# Side-chain variation in a minibinder against single-stranded DNA-binding protein

The target is a single-stranded DNA-binding protein, or possibly one domain of it. Its binding site is a surface of β-strands and neighbouring loops, carrying aromatic, polar and charged side chains.

Target sequence: MVKRYSHTAIVTIQSCQLVKGEWVAGKPTEIEVAGQYYPSNSGQQLKRNVDGREFIVHGEFSTKARPVENARHIRIDSIALDVDIISWEPFQTHSVIYV

Starting sequence of the 89-residue minibinder: SEDEQDRDFDALFREFLNAYLNGDRRRMIELLANLDVASPGQMYFVVGLLIDAILEVLGIEDEGRIARIEAYLSSVKEDALVEWRRLRQ

The two are predicted to dock like this:
Amino acid sequence: MVKRYSHTAIVTIQSCQLVKGEWVAGKPTEIEVAGQYYPSNSGQQLKRNVDGREFIVHGEFSTKARPVENARHIRIDSIALDVDIISWEPFQTHSVIYV
Amino acid sequence: SEDEQDRDFDALFREFLNAYLNGDRRRMIELLANLDVASPGQMYFVVGLLIDAILEVLGIEDEGRIARIEAYLSSVKEDALVEWRRLRQ
């Protein structure tokens, strides 16, 4: 993808396993997600999730990839982004990772 | 689902390509201004997807033609952002 989709993100997925009746964190896995990161103007925007919670969004990573359950962390080395994921939300033609 | 997202993009692309080929700037602006996007950055991303699809379908590989098409559609996008913001007031 030419300059328009110049960011490759490494997204960390946290798994869990039931071990002897106890839920235990599994080994995290990483997936590569192509897209484009856009920082929010002025660094803060309030966003309300579908469950009514509010959080402060500092940026958005748009992608054609589908949201993956338990995606916890995103790293984009080319722009030195290395932060926790607030949410990964589907839209009609794309999805957005909010950070 | 993935199938629904692909069908929705294909439907959008079909209408947008038709408007592009007919020189219907007003229709292109309308389609973009009514996109399911929550920010200008998301509109930039979706317009990028449309440009790539247009270039692929039309088989355009000449760098000069690509640059001119991108410039034209970027101007359409900017007009659509103005309309998008107006609709959200």
């Amino acid at each position: 993808m030419v300059k328009r989709y110049s960011h490759t993100a490494i997204v960390t997925i946290q798994s869990c396993q039931l071990v002897k009746g106890e839920w235990v964190a599994g080994k995290p896995t990483e997936i590569e997600v192509a897209g484009q990161y856009y920082p929010s103007n002025s660094g803060q925007q309030l966003k309300r999730n579908v469950d009514g919670r509010e959080f402060i969004v500092h940026g958005e990573f748009s992608t054609k990839a589908r949201p993956v359950e338990n995606a916890r962390h995103i790293r984009i080395d080319s722009i030195a982004l290395d932060v926790d994921i607030i949410s990964w939300e589907p839209f009609q033609t794309h999805s957005v990772i909010y950070v | 689902s993935e199938d629904e997202q692909d069908r929705d993009f294909d439907a959008l692309f079909r209408e947008f390509l038709n408007a592009y080929l007919n020189g219907d700037r007003r229709r292109m602006i309308e389609l973009l201004a009514n996109l399911d996007v929550a920010s200008p950055g998301q509109m930039y991303f979706v317009v990028g997807l449309l440009i790539d699809a247009i270039l692929e379908v039309l088989g355009i590989e000449d760098e000069g033609r690509i640059a001119r098409i991108e410039a034209y559609l970027s101007s359409v996008k900017e007009d659509a952002l103005v309309e998008w913001r107006r609709l959200r007031q």

The target's strands contribute Q36, Y38, E60, S62, T63, V96 and Y98 to the site, and its loops contribute V2, R4, Y5, K64, R66 and the stretch from F91 to H94. All structures and binding effects described here are computed predictions, not measurements. The variants form a ranked series in which each trial makes replacements in the binder and is compared with the parent, the best design up to that point.

## Helix 3 and the preceding loop

Trial 1 combines G to M at position 41 with Y to D at position 44, and modelling suggests that the binder gains affinity. Both positions lie in helix 3. Where glycine only grazes target Y38, methionine packs against target Y38 and E60. Aspartate keeps the tyrosine's contact with target Y38, adds packing against target Y5 and hydrogen-bonds to both. A small acceptor plausibly suits these tyrosines, although neither replacement can be credited alone. Both are carried forward.

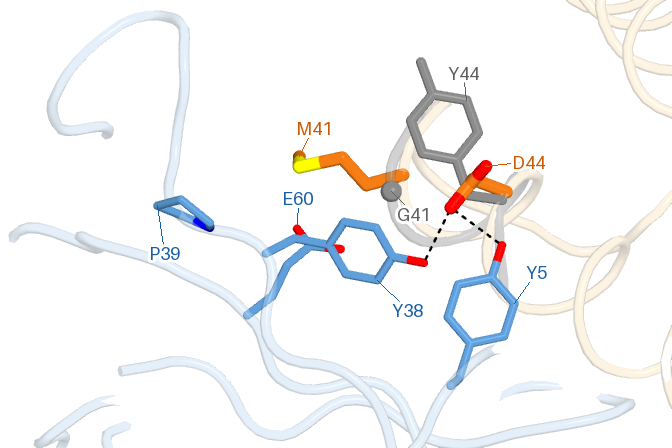
Y to D at position 44 and G to M at position 41, with old side chains in gray, new ones in orange and target Y5, Y38, P39 and E60 in blue. Throughout, dashed lines are the polar contacts of just the one model drawn; a bond that most other predictions lack is treated as absent in the text.

In trial 2, predicted binding after D to N at position 36 and D to L at position 44 is far worse than the parent's. In the binder's loop, asparagine has a backbone hydrogen bond to target Q92 but loses the packing against target F91 and Q92. Leucine cannot make the side-chain hydrogen bonds to target Y5 and Y38, and new backbone bonds from binder F45 and G48 to target Y5 apparently do not compensate.

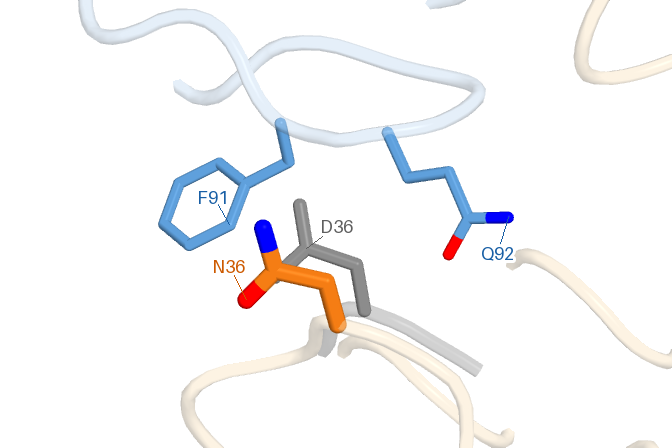
D to N at position 36, beside target F91 and Q92.

Trial 3, Q to I at position 42 with L to V at position 49, likely loses heavily to the parent on binding. The variant cannot be placed reliably on the target. In the parent, Q42 lies against target F91, H94 and V96 and hydrogen-bonds to target H94 and Y98, while binder L49 meets target K64. Isoleucine cannot form those bonds, and valine has a shorter reach, so either could contribute.

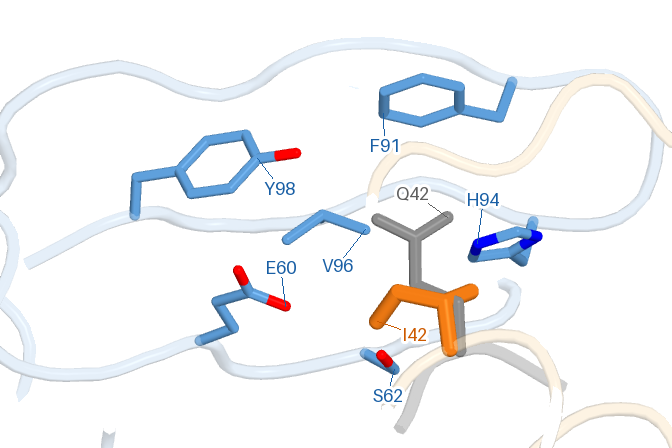
Q to I at position 42, among target F91, H94, V96 and Y98.

## Helices 1 and 3 along the target's loops

Trial 4 introduces D to Q at position 8 and E to D at position 56, and the model indicates a loss of affinity. In helix 1, glutamine turns a marginal contact with target Q92 into packing and a hydrogen bond. In helix 3, the shorter aspartate gives up a faint contact with target M1. These contacts do not readily explain the decline.

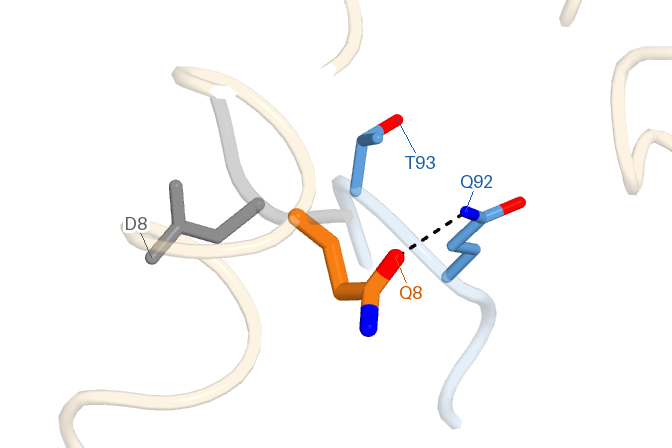
D to Q at position 8, beside target Q92 and T93.

In trial 5, binding after G to V at position 48 is predicted to be worse than the parent's. The glycine in helix 3 just brushes target R4 and Y5. Valine packs against target R4, but binder D52 stops doing so. The branched side chain may crowd the arginine, gaining a contact at its neighbour's expense.

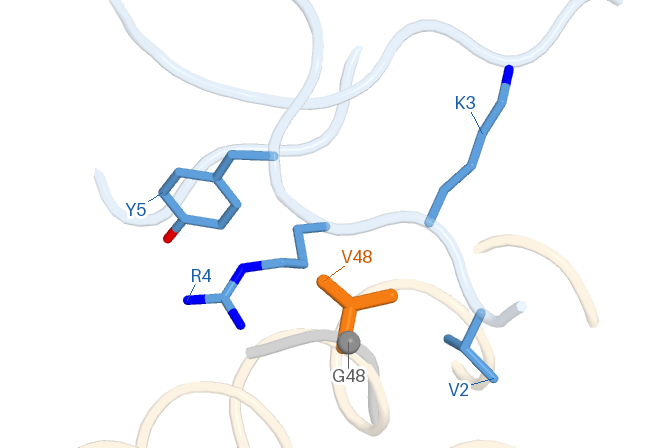
G to V at position 48, near target V2, K3, R4 and Y5.

Trial 6, D to N at position 8 with D to E at position 79, likely ties with the parent on binding. Asparagine packs against target Q92 and hydrogen-bonds to its backbone, where aspartate hardly makes contact. Binder position 79, in helix 4, has no stable contact in either form. The added bond brings no evident advantage, perhaps because water serves equally well, and the parent is retained.

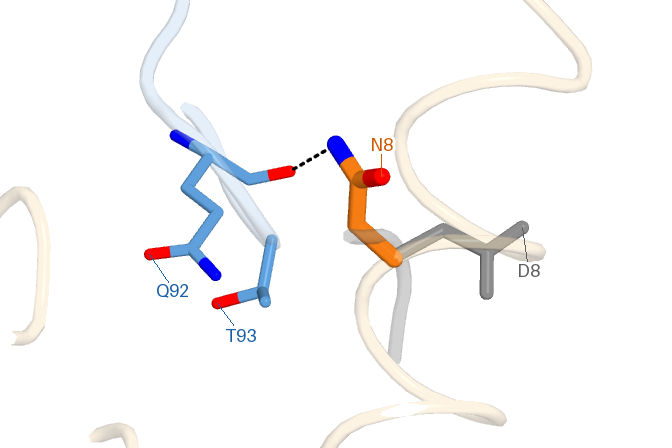
D to N at position 8, beside target Q92 and T93.

Trial 7 pairs L to N at position 12 with M to N at position 41, and modelling suggests that affinity falls. Binder position 12 remains only loosely in touch with the target around T93, while position 41 keeps target Y38 but loses target E60. Binder F45 also loses contact with target G35. Making a helix 1 leucine polar might disturb the binder's own packing, but the two effects cannot be separated.

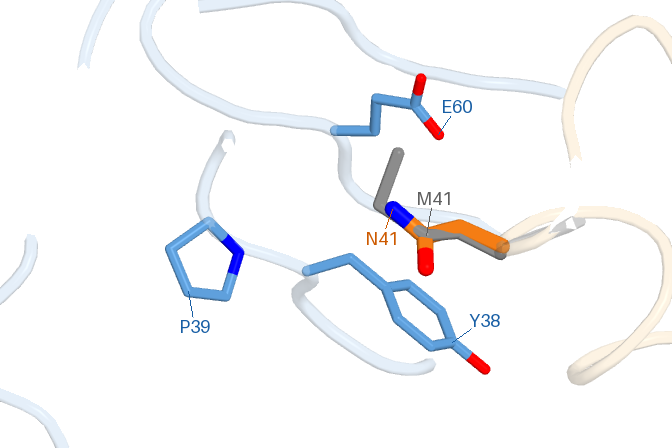
M to N at position 41, with target Y38, P39 and E60.

## The middle of helix 3 and the flanking helices

In trial 8, computed binding after F to T at position 45 and E to D at position 70 is far worse than the parent's. No dependable model of the complex emerges. The parent's F45 nestles among target Y5, G35, Q36, Y38, S62, T63 and H94, and its E70, in helix 4, forms a salt bridge with target R4. Threonine probably leaves much of the ring's space empty, while aspartate keeps the charge but may fall short of the arginine.

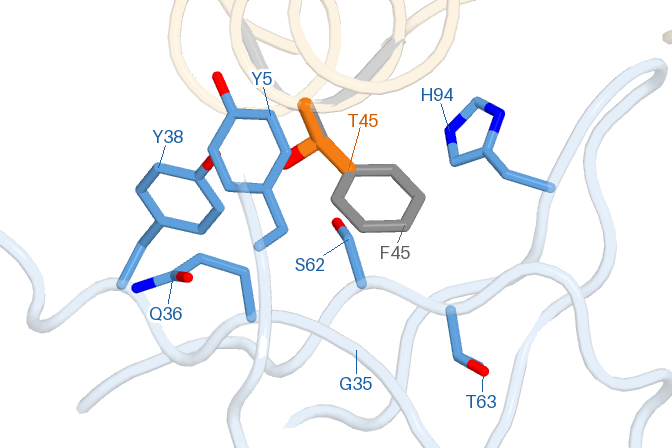
F to T at position 45, laid onto the parent's pose among target Y5, Y38, S62 and H94.

Trial 9, R to S at position 7, likely matches the parent on binding. Neither side chain at this helix 1 position engages the target consistently, which fits the apparent tolerance of a change in both size and charge. The replacement is not carried forward.

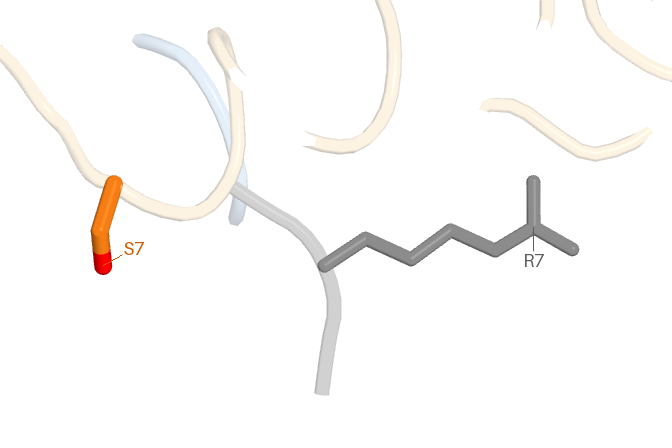
R to S at position 7, with the parent laid onto the new pose and no target residue close enough to draw.

Trial 10 makes F to M at position 45 and E to F at position 70, and the prediction is a large loss of affinity. The binder's placement is uncertain, so interpretation rests on the parent's contacts. Methionine is hydrophobic but lacks a flat ring to set against target Y5, Y38 and H94, and phenylalanine cannot form the salt bridge with target R4.

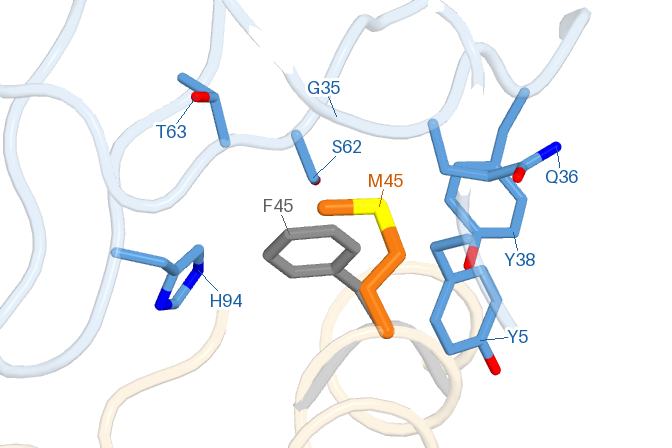
F to M at position 45, laid onto the parent's pose among target Y5, Y38, S62 and H94.

In trial 11, binding after G to D at position 48 and L to F at position 49 is expected to fall far below the parent's. The model settles on no trustworthy arrangement. Both replacements enlarge helix 3 where it faces target R4, Y5 and K64. Crowding may outweigh any attraction between aspartate and arginine, consistent with the result for valine at position 48.

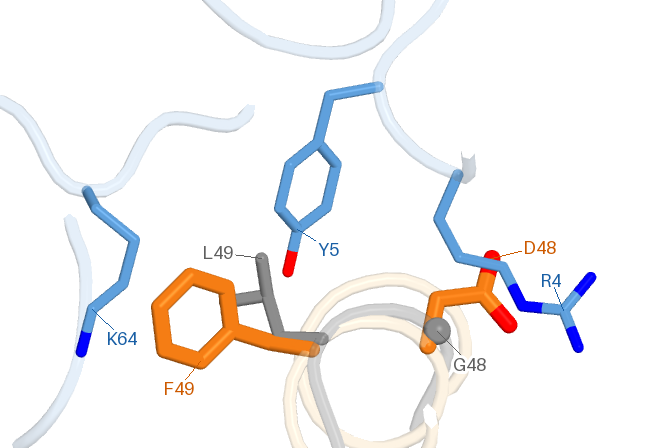
G to D at position 48 and L to F at position 49, with target R4, Y5 and K64.

Trial 12, M to V at position 41 with F to P at position 45, likely loses on binding by a wide margin. The variant's contacts cannot be assigned with confidence. Proline removes the aromatic ring and a backbone hydrogen-bond donor, and may distort helix 3. Valine also shortens the side chain facing target Y38 and E60, with an unknown share in the result.

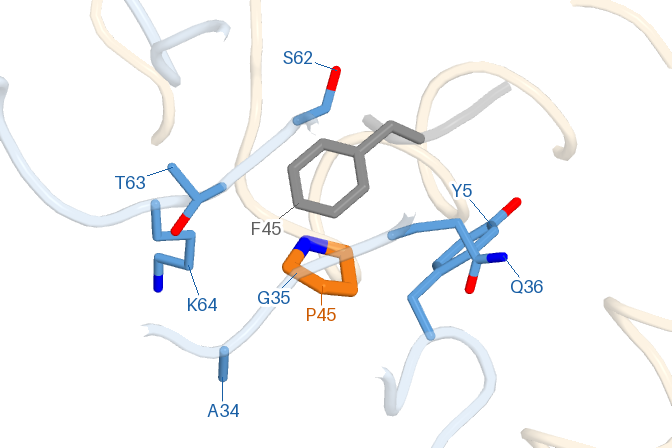
F to P at position 45, laid onto the parent's pose near target Y5, G35, Q36, S62 and T63.

Trial 13 combines D to E at position 44 with F to I at position 45, and modelling suggests a steep drop in affinity. Again the bound geometry is unresolved. Glutamate may push the carboxylate out of register with target Y5 and Y38, and branched isoleucine is unlikely to cover the surface that phenylalanine does.

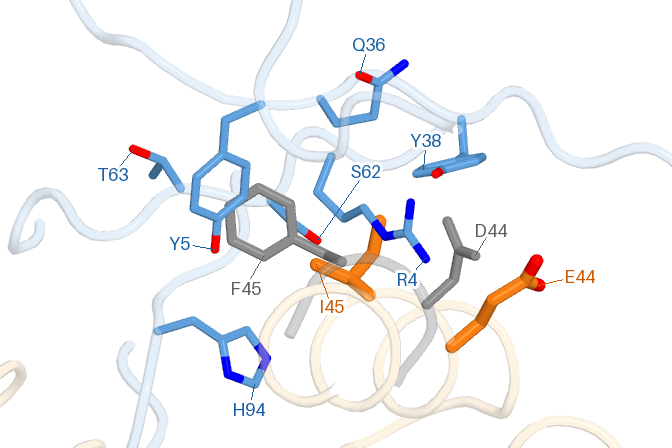
D to E at position 44 and F to I at position 45, with target R4, Y5, Y38 and H94.

In trial 14, predicted binding after L to I at position 49 and E to Q at position 70 is worse than the parent's. Isoleucine keeps the contact with target K64 and adds target Y5. Glutamine, however, trades the salt bridge with target R4 for a glancing contact with target V2. The lost charge pair is the more plausible cause, though it is not isolated, and the trial 1 design remains the parent.

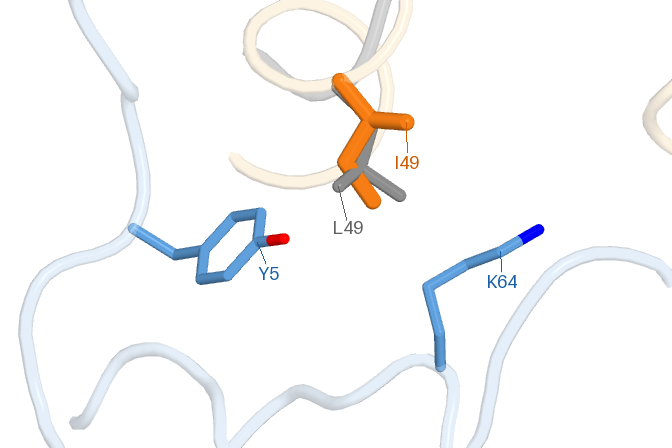
L to I at position 49, beside target Y5 and K64.

## The rim of the interface

Trial 15, D to E at position 6 with M to S at position 41, likely wins on binding against the parent. Binder position 6 has no persistent target contact before or after, and serine keeps target Y38 while giving up target E60. Elsewhere, binder Q5 gains a hydrogen bond to the backbone of target K64, which may contribute. Methionine's packing against E60 thus appears dispensable, so its loss alone is a poor explanation for trial 7. Both replacements pass into the new parent.

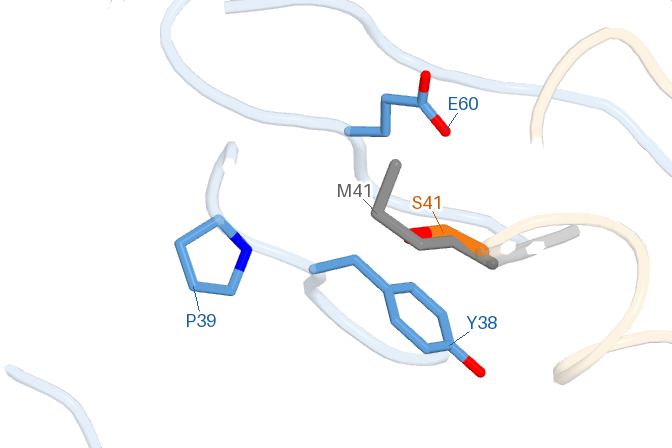
M to S at position 41, with target Y38, P39 and E60.

Trial 16 makes R to E at position 68, and the model indicates a gain in affinity. This helix 4 position holds no stable contact with the target in either form, although binder E2 now packs against target R66 and binder Q5 against target H94. The effect is presumably indirect: reversing the charge may improve long-range attraction to a target site bearing R4, K64 and R66. The replacement is carried forward.

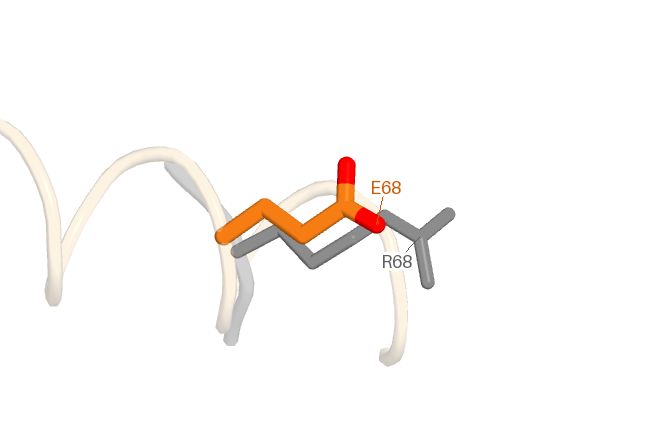
R to E at position 68, with no target residue close enough to draw.

In trial 17, computed binding after Q to D at position 5 and D to N at position 8 is worse than the parent's. Binder Q5 hydrogen-bonds to target R66 and the backbone of K64, and packs against target R66, T93 and H94. Aspartate exchanges this network for a salt bridge with R66, and binder I51 loses contact with target R4. Since asparagine preserves the contact with target Q92 and is tolerated in trial 6, position 5 is the likelier cause.

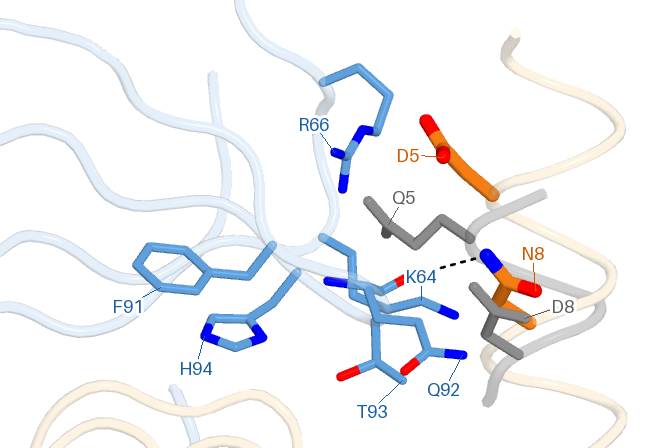
Q to D at position 5 and D to N at position 8, with target K64, R66, Q92, T93 and H94.

Trial 18, Q to Y at position 5, likely loses heavily to the parent on binding. Tyrosine lies against target R66, P67 and H94 but lacks glutamine's hydrogen bonds and its contact with target T93. This single replacement suggests that aromatic bulk cannot substitute for a flexible amide that reaches both backbone and side-chain partners.

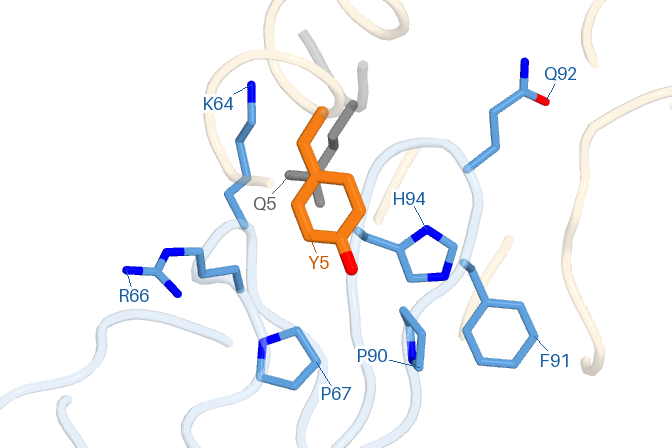
Q to Y at position 5, with target K64, R66, P67 and H94.

## The interface as a whole

The best design of the series is that of trial 16, whose predicted binding is far better than that of the starting design and whose interface is modelled with confidence. Relative to the start, it carries D to E at position 6, G to S at position 41, Y to D at position 44 and R to E at position 68.

Final sequence: SEDEQERDFDALFREFLNAYLNGDRRRMIELLANLDVASPSQMDFVVGLLIDAILEVLGIEDEGRIAEIEAYLSSVKEDALVEWRRLRQ

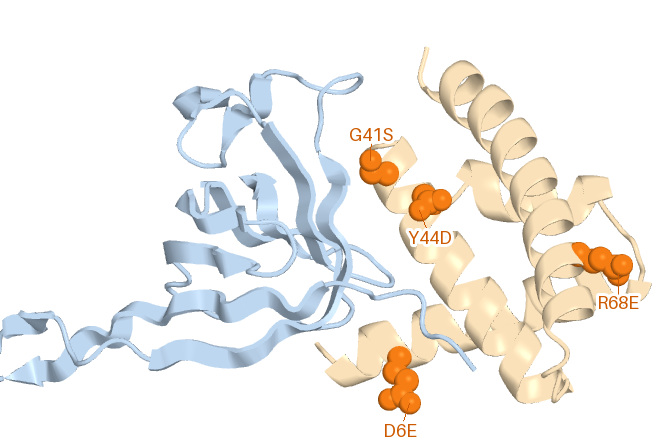
The final complex, with the target in pale blue, the binder in pale orange and the side chains that differ from the start as orange spheres.

The predictions favor an interface centred on helix 3 of the binder. It places an aromatic F45 among target Y5, Y38 and H94, a hydrogen-bonding Q42 against target H94 and Y98, and a short acceptor, D44, at target Y38. Leucine at position 49 meets target Y5 and K64, aspartate at position 36 meets target F91 and Q92, and glutamate at position 70 pairs with target R4. These preferences all come from paired replacements, so their individual weights are uncertain. Single replacements more directly support glutamine over tyrosine at position 5, glycine over valine at position 48 and glutamate over arginine at position 68, while a small serine appears sufficient at position 41.

The predictions disfavor added bulk around binder position 48, loss of the ring at position 45, and replacements that break the polar contacts of positions 5, 42, 44 or 70. Extra hydrogen bonds from position 8 to target Q92 bring no evident benefit, so a new contact is worth judging by what it costs the rest of the interface.